Mutating a nanobody against a PEGA domain-containing protein

The target was a PEGA domain-containing protein from Alteromonadales, and the sequence used may represent just one domain of it.

Target sequence: MASKCKYAAVITVSLLLLSACFGPTGKVRIKTDIEKAQLLIDGEKASSIGKDFIELEVTAELHLFEVKALSEDEEWRYYGSEELLIPENATLEKHIYTQSKATEKRQRRLALEAKRREADNLADKVKREFLRRQAQEGGK

The site was a patch of strands and loops that mixed hydrophobic side chains with glutamates, and the binder was a nanobody (VHH).

Starting binder sequence: QVQLQESGGGLVQAGGSLRLSCAASGSTLSIDYMGWYRQAPGKQREFVAISNSGNYQIAGSVKGRFTISRDNAKNTVYLQMNSLEPEDTAVYYCNVWAGRKWYWGQGTQVTVSA

Backbone model:
């Protein structure tokens, strides 16, 4: 296997998932600012991640950590990343913060609401003009 | 390709202080991280501290007693060791991460007597 380790999250009651790890390693305790996300290490899916720390053992080198998520209503995408050098026989802590971006679903919903508001405003304008004309005709 | 020169080790009484230095030379590579490890006889090499140009990490066992600092112009990292205890006795190694590779010094002995 290449220089990359698989890792085992410390889980409450589950089996520790390990693969062969060649060369020196270190540990990272890592969390994010959203409840549930996918962690990727060097572009590969690694573990679920949330607001509580998980602990991973990785090779002692520079790694790219990415956090990706989609909100439950699918209106928001979340992304964050950090390049971290993992020193041998050390445990580092890292909090990866995400940025949000509106999805196409959200953009379409907001556009529809805007069109509805424009229609309501037009209807109100037409109603006010009608009532103004009725008042004028009543004075004759 | 990177050559590391440690200095500042020696014998010191418990409660004393030492300052270790490590200068990097012999390479045009940008040196991103410089740090310190230690190894007592019969034990695994232990992380002490690491620094880059804005951040540092220090091992919990020495936090509050040891301080890492760096002079980027000289490619030199320092380890200030205060309130030394006999358990700090070890060979202290400088290391650097440069060119996607770790480089290690030869080590300097620190002995803390009771």
């Amino acid at each position: 296997m290449a220089s990359k380790c698989k890792y085992a999250a410390v889980i409450t009651v589950s089996l520790l998932l390990l693969s062969a790890c060649f060369g020196p390693t270190g540990k990272v305790r890592i969390k994010t600012d959203i409840e549930k996300a996918q962690l990727l290490i060097d572009g590969e899916k690694a573990s679920s991640i949330g607001k509580d720390f998980i602990e991973l053992e990785v090779t002692a080198e520079l790694h790219l950590f990415e956090v990706k998520a989609l909100s439950e209503d699918e209106e928001w995408r979340y992304y964050g990343s950090e390049e971290l050098l993992i020193p041998e026989n050390a445990t580092l802590e890292k909090h990866i913060y995400t940025q949000s971006k509106a999805t196409e679903k959200r953009q379409r919903r907001l556009a529809l609401e805007a069109k509805r508001r424009e229609a309501d405003n037009l209807a109100d304008k037409v109603k006010r003009e009608f009532l103004r004309r009725q008042a004028q005709e009543g004075g004759k | 390709q990177v050559q590391l020169q440690e200095s500042g080790g020696g014998l010191v009484q418990a409660g004393g202080s030492l300052r270790l230095s490590c200068a990097a030379s012999g390479s045009t590579l940008s040196i991103d991280y410089m740090g310190w490890y230690r190894q007592a006889p019969g034990k695994q090499r232990e992380f002490v501290a690491i620094s880059n140009s804005g951040n540092y990490q220090i091992a919990g066992s020495v936090k509050g007693r040891f301080t890492i600092s760096r002079d980027n112009a000289k490619n030199t990292v320092y380890l200030q060791m205060n309130s030394l205890e006999p358990e700090d006795t070890a060979v202290y190694y400088c290391n650097v991460w440069a060119g996607r590779k770790w480089y290690w010094g030869q080590g300097t002995q620190v002995t803390v007597s009771a």

Numbering runs sequentially along each chain and follows no antibody scheme. Nothing was measured: all structures and binding outcomes are computed estimates, best read as informed guesses.

At the start, binder Y33 in CDR1 and W97 and W102 in CDR3 gathered around target L85, a strand residue. W97 also lay against target E61 and L62, and W102 hydrogen-bonded to the backbone of target A60. In CDR2, Q57 rested on target L92. The binder's framework held a nearby target loop: Y37 hydrogen-bonded to the E88 backbone, R45 formed a salt bridge with E88, Q44 and the R45 backbone hydrogen-bonded to N89, and F47 covered P87 and neighbouring A90. Each step mutated the parent sequence, meaning the best design up to that point.

1. Y33F, in CDR1, was expected to give a weaker binder and was dropped. The tyrosine had rested on target L85, whereas the phenylalanine variant could not be placed reliably. Only a hydroxyl was removed, and it had no identified hydrogen bond to the target, so the contacts did not explain the loss.

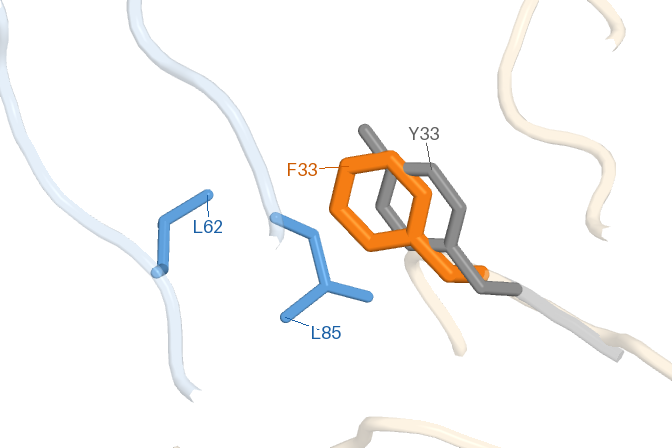
Binder Y33F near target L62 and L85, with the old side chain in gray, the new one in orange and target residues in blue. Throughout, dashed lines are the polar contacts of just the one model drawn; a bond that most other predictions lack is treated as absent in the text.

2. With Q57L in CDR2, the nanobody was predicted to be a stronger binder, and it became the parent sequence. Glutamine had leaned on target L92, while leucine only grazed A90, T91 and L92, and binder Q44 lost its packing against target N89. A nonpolar side chain may have suited the surroundings of L92 better than an amide, although the model showed no tighter fit.

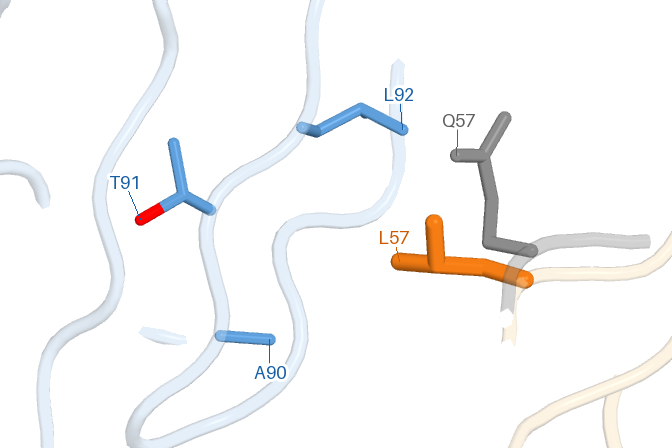
Binder Q57L beside target A90, T91 and L92.

3. Y33W made for a much weaker predicted binder and was discarded. The tyrosine contact with target L85 gave way to a complex with no dependable arrangement. The larger indole may have been hard to fit where binder W97 and W102 already met that leucine.

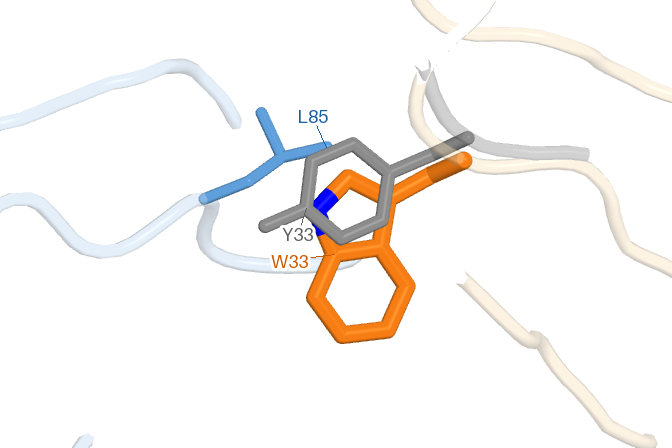
Binder Y33W next to target L85.

4. Y33F, L57F and W102S, one in each CDR, were together expected to yield a far weaker binder, so the parent sequence stayed. The old residues had touched target L85, the A90 to L92 stretch and the A60 backbone, and the variant's placement was uncertain. Serine lacks the broad ring of W102, a plausible cost, but Y33F had already been unfavourable alone and the effects could not be separated.

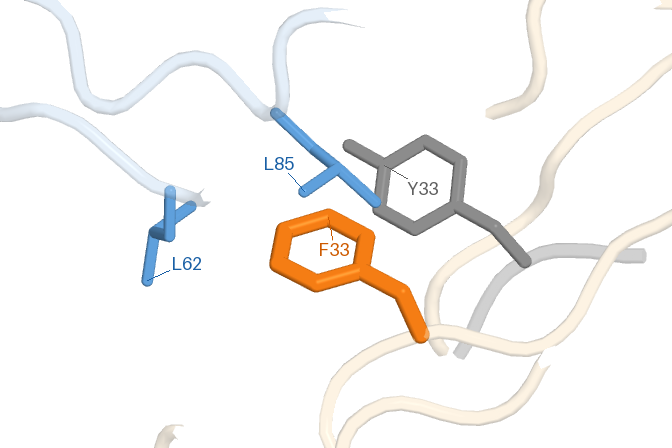
Binder Y33F, one of this step's mutations, with target L62 and L85.

5. A much weaker binder was predicted for W97F in CDR3, and it was not kept. Tryptophan had spanned target E61, L62 and L85, linking two segments of the site, while phenylalanine gave no trustworthy binding geometry. Aromatic character alone was apparently insufficient, perhaps because the smaller ring could not cover both segments.

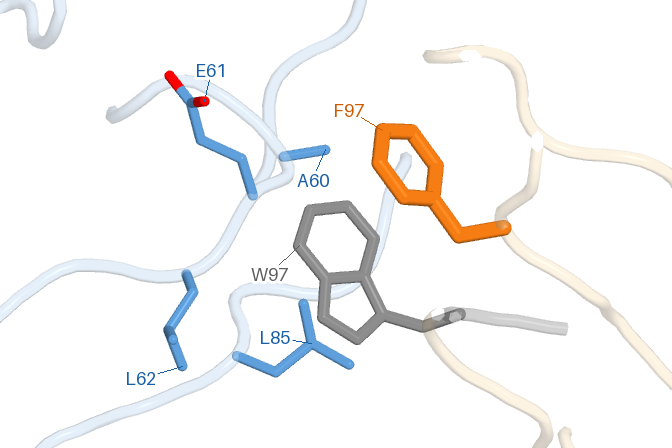
Binder W97F among target A60, E61, L62 and L85.

6. Y33G was expected to produce a stronger binder and was carried forward alongside Q57L. Glycine retained only a faint contact with target L85, but binder N52 in CDR2 now settled against that leucine. Removing the ring may have made room for CDR2 or let CDR1 bend differently. A side chain can touch the target without being the best choice for its position.

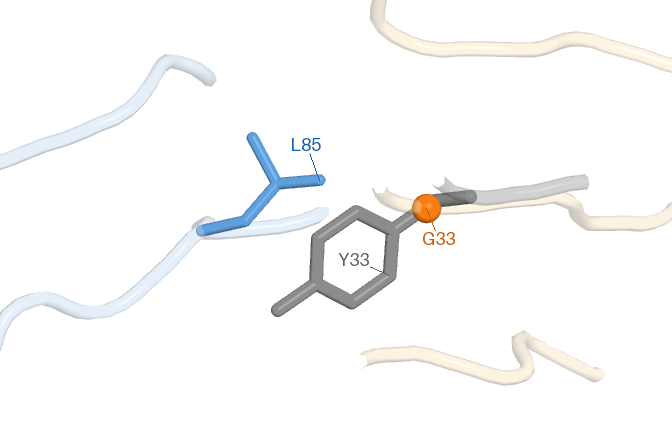
Binder Y33G next to target L85.

7. The combination of G33Y, N52D and W102F was predicted to be a far weaker binder and was set aside. All three old residues had been in reach of target L85, and no reliable complex emerged after the changes. The step undid the favourable glycine, put a charge beside a leucine and removed the indole NH available to bond with the target A60 backbone. Any of these could have contributed.

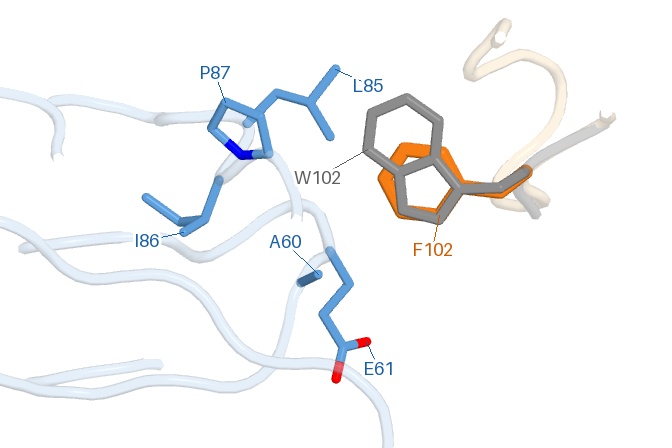
Binder W102F with target A60, E61 and L85 to P87, the variant overlaid on the earlier design's pose.

8. L57P left the expected binding strength about the same, so leucine stayed. By now L57 rested on target L92, and proline did likewise. Binder Y56 gained a hydrogen bond to the target L85 backbone and contact with L85 and P87, while binder N52 came off L85. These changes may have offset one another.

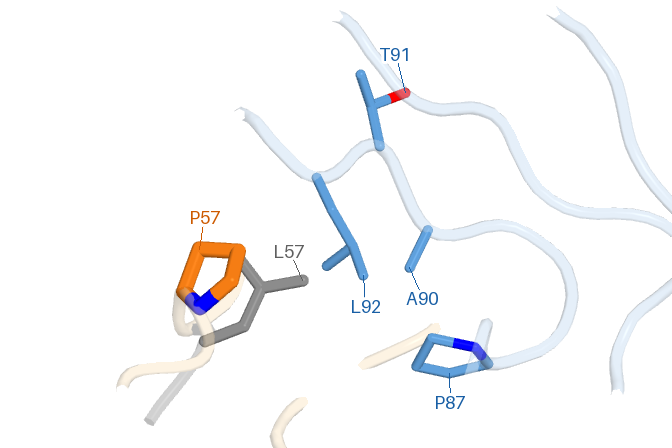
Binder L57P beside target P87, A90, T91 and L92.

9. G33P, N52G and W102F together gave a much weaker predicted binder, and the parent sequence was retained. Their predecessors had contacted target L85, with W102 also bonding to target A60, but the variant had no well-defined position. Proline restricts a backbone and glycine loosens it, so loop shape may have suffered. W102F was shared with step 7, which made it a suspect without isolating it.

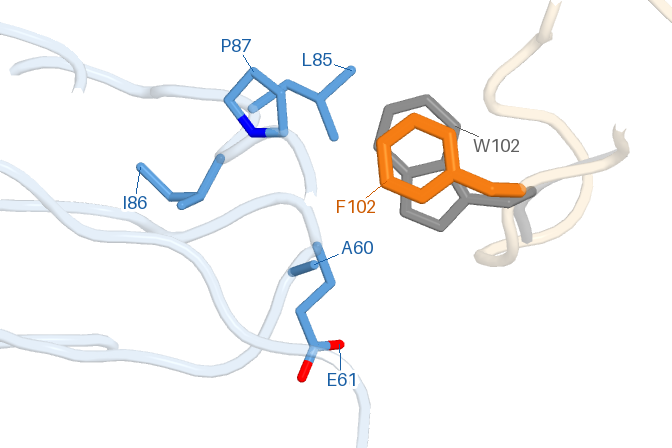
Binder W102F near target A60, E61, L85, I86 and P87.

10. N52S, G54Y and I58V, all in CDR2, were expected to make a stronger binder, and all three entered the parent sequence. Where glycine had made no lasting contact, Y54 lay across target L62, E83, L84 and L85. S52 touched L85 more lightly than asparagine had, and position 58 had no stable target contact before or after. Binder N55 also gained a hydrogen bond to the target L85 backbone and contact with L92. A flat ring covering these largely hydrophobic strand residues was a plausible source of the gain, though this step alone could not assign credit.

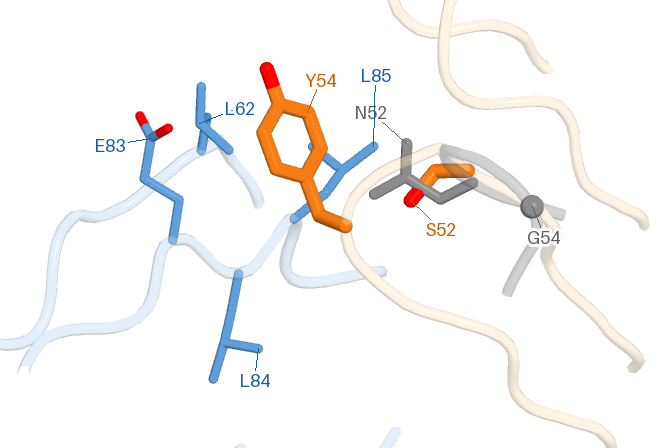
Binder G54Y and N52S with target L62, E83, L84 and L85, the old binder overlaid on the new pose.

11. Y54D was predicted to be a weaker binder and went no further. The ring's contacts with target L62 and E83 to L85 disappeared, and the aspartate sat close to target E82, another negative charge. Lost packing and charge repulsion probably outweighed a new contact between binder W102 and target P87. This single mutation supported a contribution from Y54 itself.

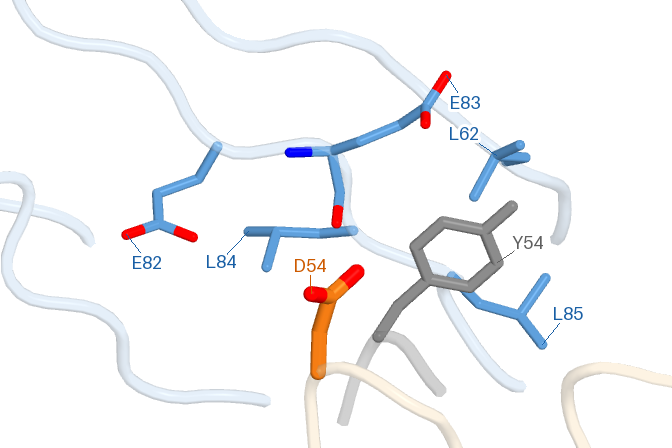
Binder Y54D near target L62 and E82 to L85.

12. For W97D, the expectation was a far weaker binder, so tryptophan remained. Its packing on target E61, L62 and L85 was replaced by a complex too uncertain to interpret. Aspartate offers little surface to leucines and could be repelled by E61. Since neutral phenylalanine had also fared badly, loss of the large indole was the simpler shared explanation.

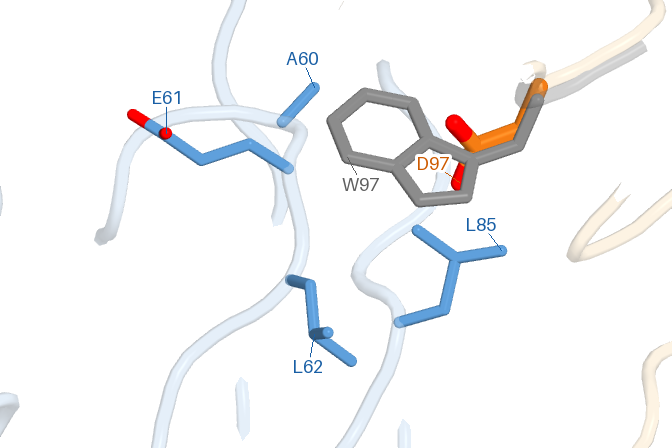
Binder W97D with target A60, E61, L62 and L85, the variant superimposed on the earlier design's pose.

13. Changing CDR2 by S52T, Y54G and L57F gave a weaker predicted binder, which was not adopted. T52 sat more firmly on target L85, and F57 reached target L84 as well as L92, but G54 kept none of the tyrosine's contacts. Binder N55 lost its hold on target L85 and L92, and the binder R45 backbone lost its hydrogen bond to target N89. The added packing seemingly did not make up for these losses.

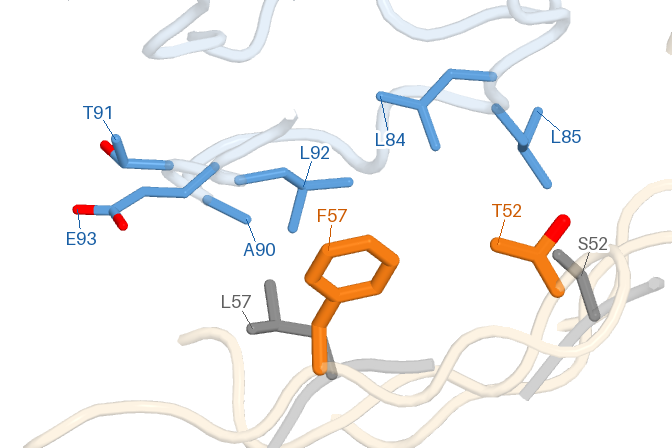
Binder L57F and S52T near target L84, L85 and A90 to E93.

14. S52I on its own was expected to be a weaker binder, and serine was kept. Serine had just brushed target L85, and isoleucine only skimmed L85 and P87. Meanwhile, binder Y54 lost target L62 and E83, and binder F47 exchanged contact with target P87 for N89. The bulky, branched side chain may have shifted its neighbours while adding little itself.

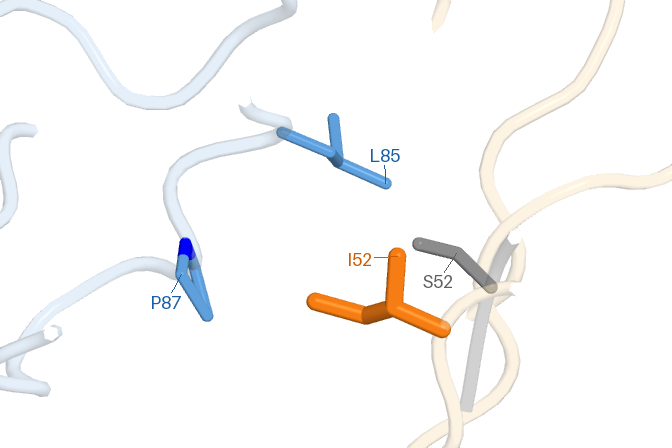
Binder S52I beside target L85 and P87.

15. S52I and N55H in CDR2, with W102L in CDR3, were predicted to give a much weaker binder and were rejected. N55 had bonded to the target L85 backbone and touched L92, while W102 had bonded to the target A60 backbone and touched L85. The variant could not be positioned with confidence. Disruption of both hydrogen bonds may have added to the cost already seen for S52I.

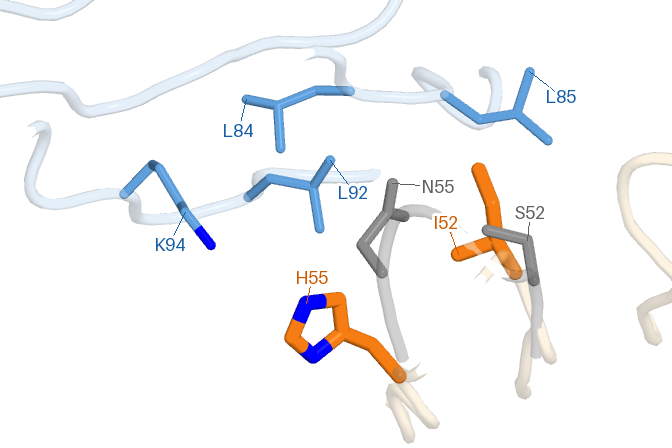
Binder N55H and S52I with target L84, L85, L92 and K94, the variant overlaid on the earlier design's pose.

The best design overall came from step 10 and carried Y33G, N52S, G54Y, Q57L and I58V. It was expected to be a far stronger binder than the starting nanobody, and its interface was modelled with confidence.

Final binder sequence: QVQLQESGGGLVQAGGSLRLSCAASGSTLSIDGMGWYRQAPGKQREFVAISSSYNYLVAGSVKGRFTISRDNAKNTVYLQMNSLEPEDTAVYYCNVWAGRKWYWGQGTQVTVSA

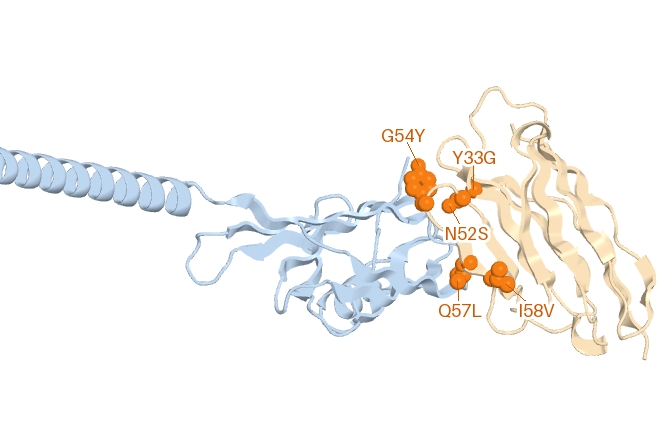
The whole final complex, with the target in pale blue, the binder in pale orange and side chains that differ from the start as orange spheres.

The predictions favoured a binder that surrounded target L85 and L62 with large aromatic side chains. Tryptophan at binder position 97 and tyrosine at 54 had the most direct support. W102 also looked worth preserving, though it was only ever replaced alongside other mutations. It and binder N55 supplied hydrogen bonds to the target backbone. Around this core, binder R45 and R100 formed salt bridges with target E88 and E61 respectively, while binder Y37, F47, I50 and W104 held the target loop at P87 and E88. These surrounding positions were never mutated, so their importance was inferred from contacts alone.

Elsewhere on the binder, the predictions preferred glycine to an aromatic ring at 33, serine to isoleucine at 52, and a nonpolar residue at 57 facing target L92, where leucine and proline did about equally well. They argued against shrinking the CDR3 tryptophans, adding bulk at 33, and placing aspartate at 54 or 97, where the target presented leucines flanked by glutamates.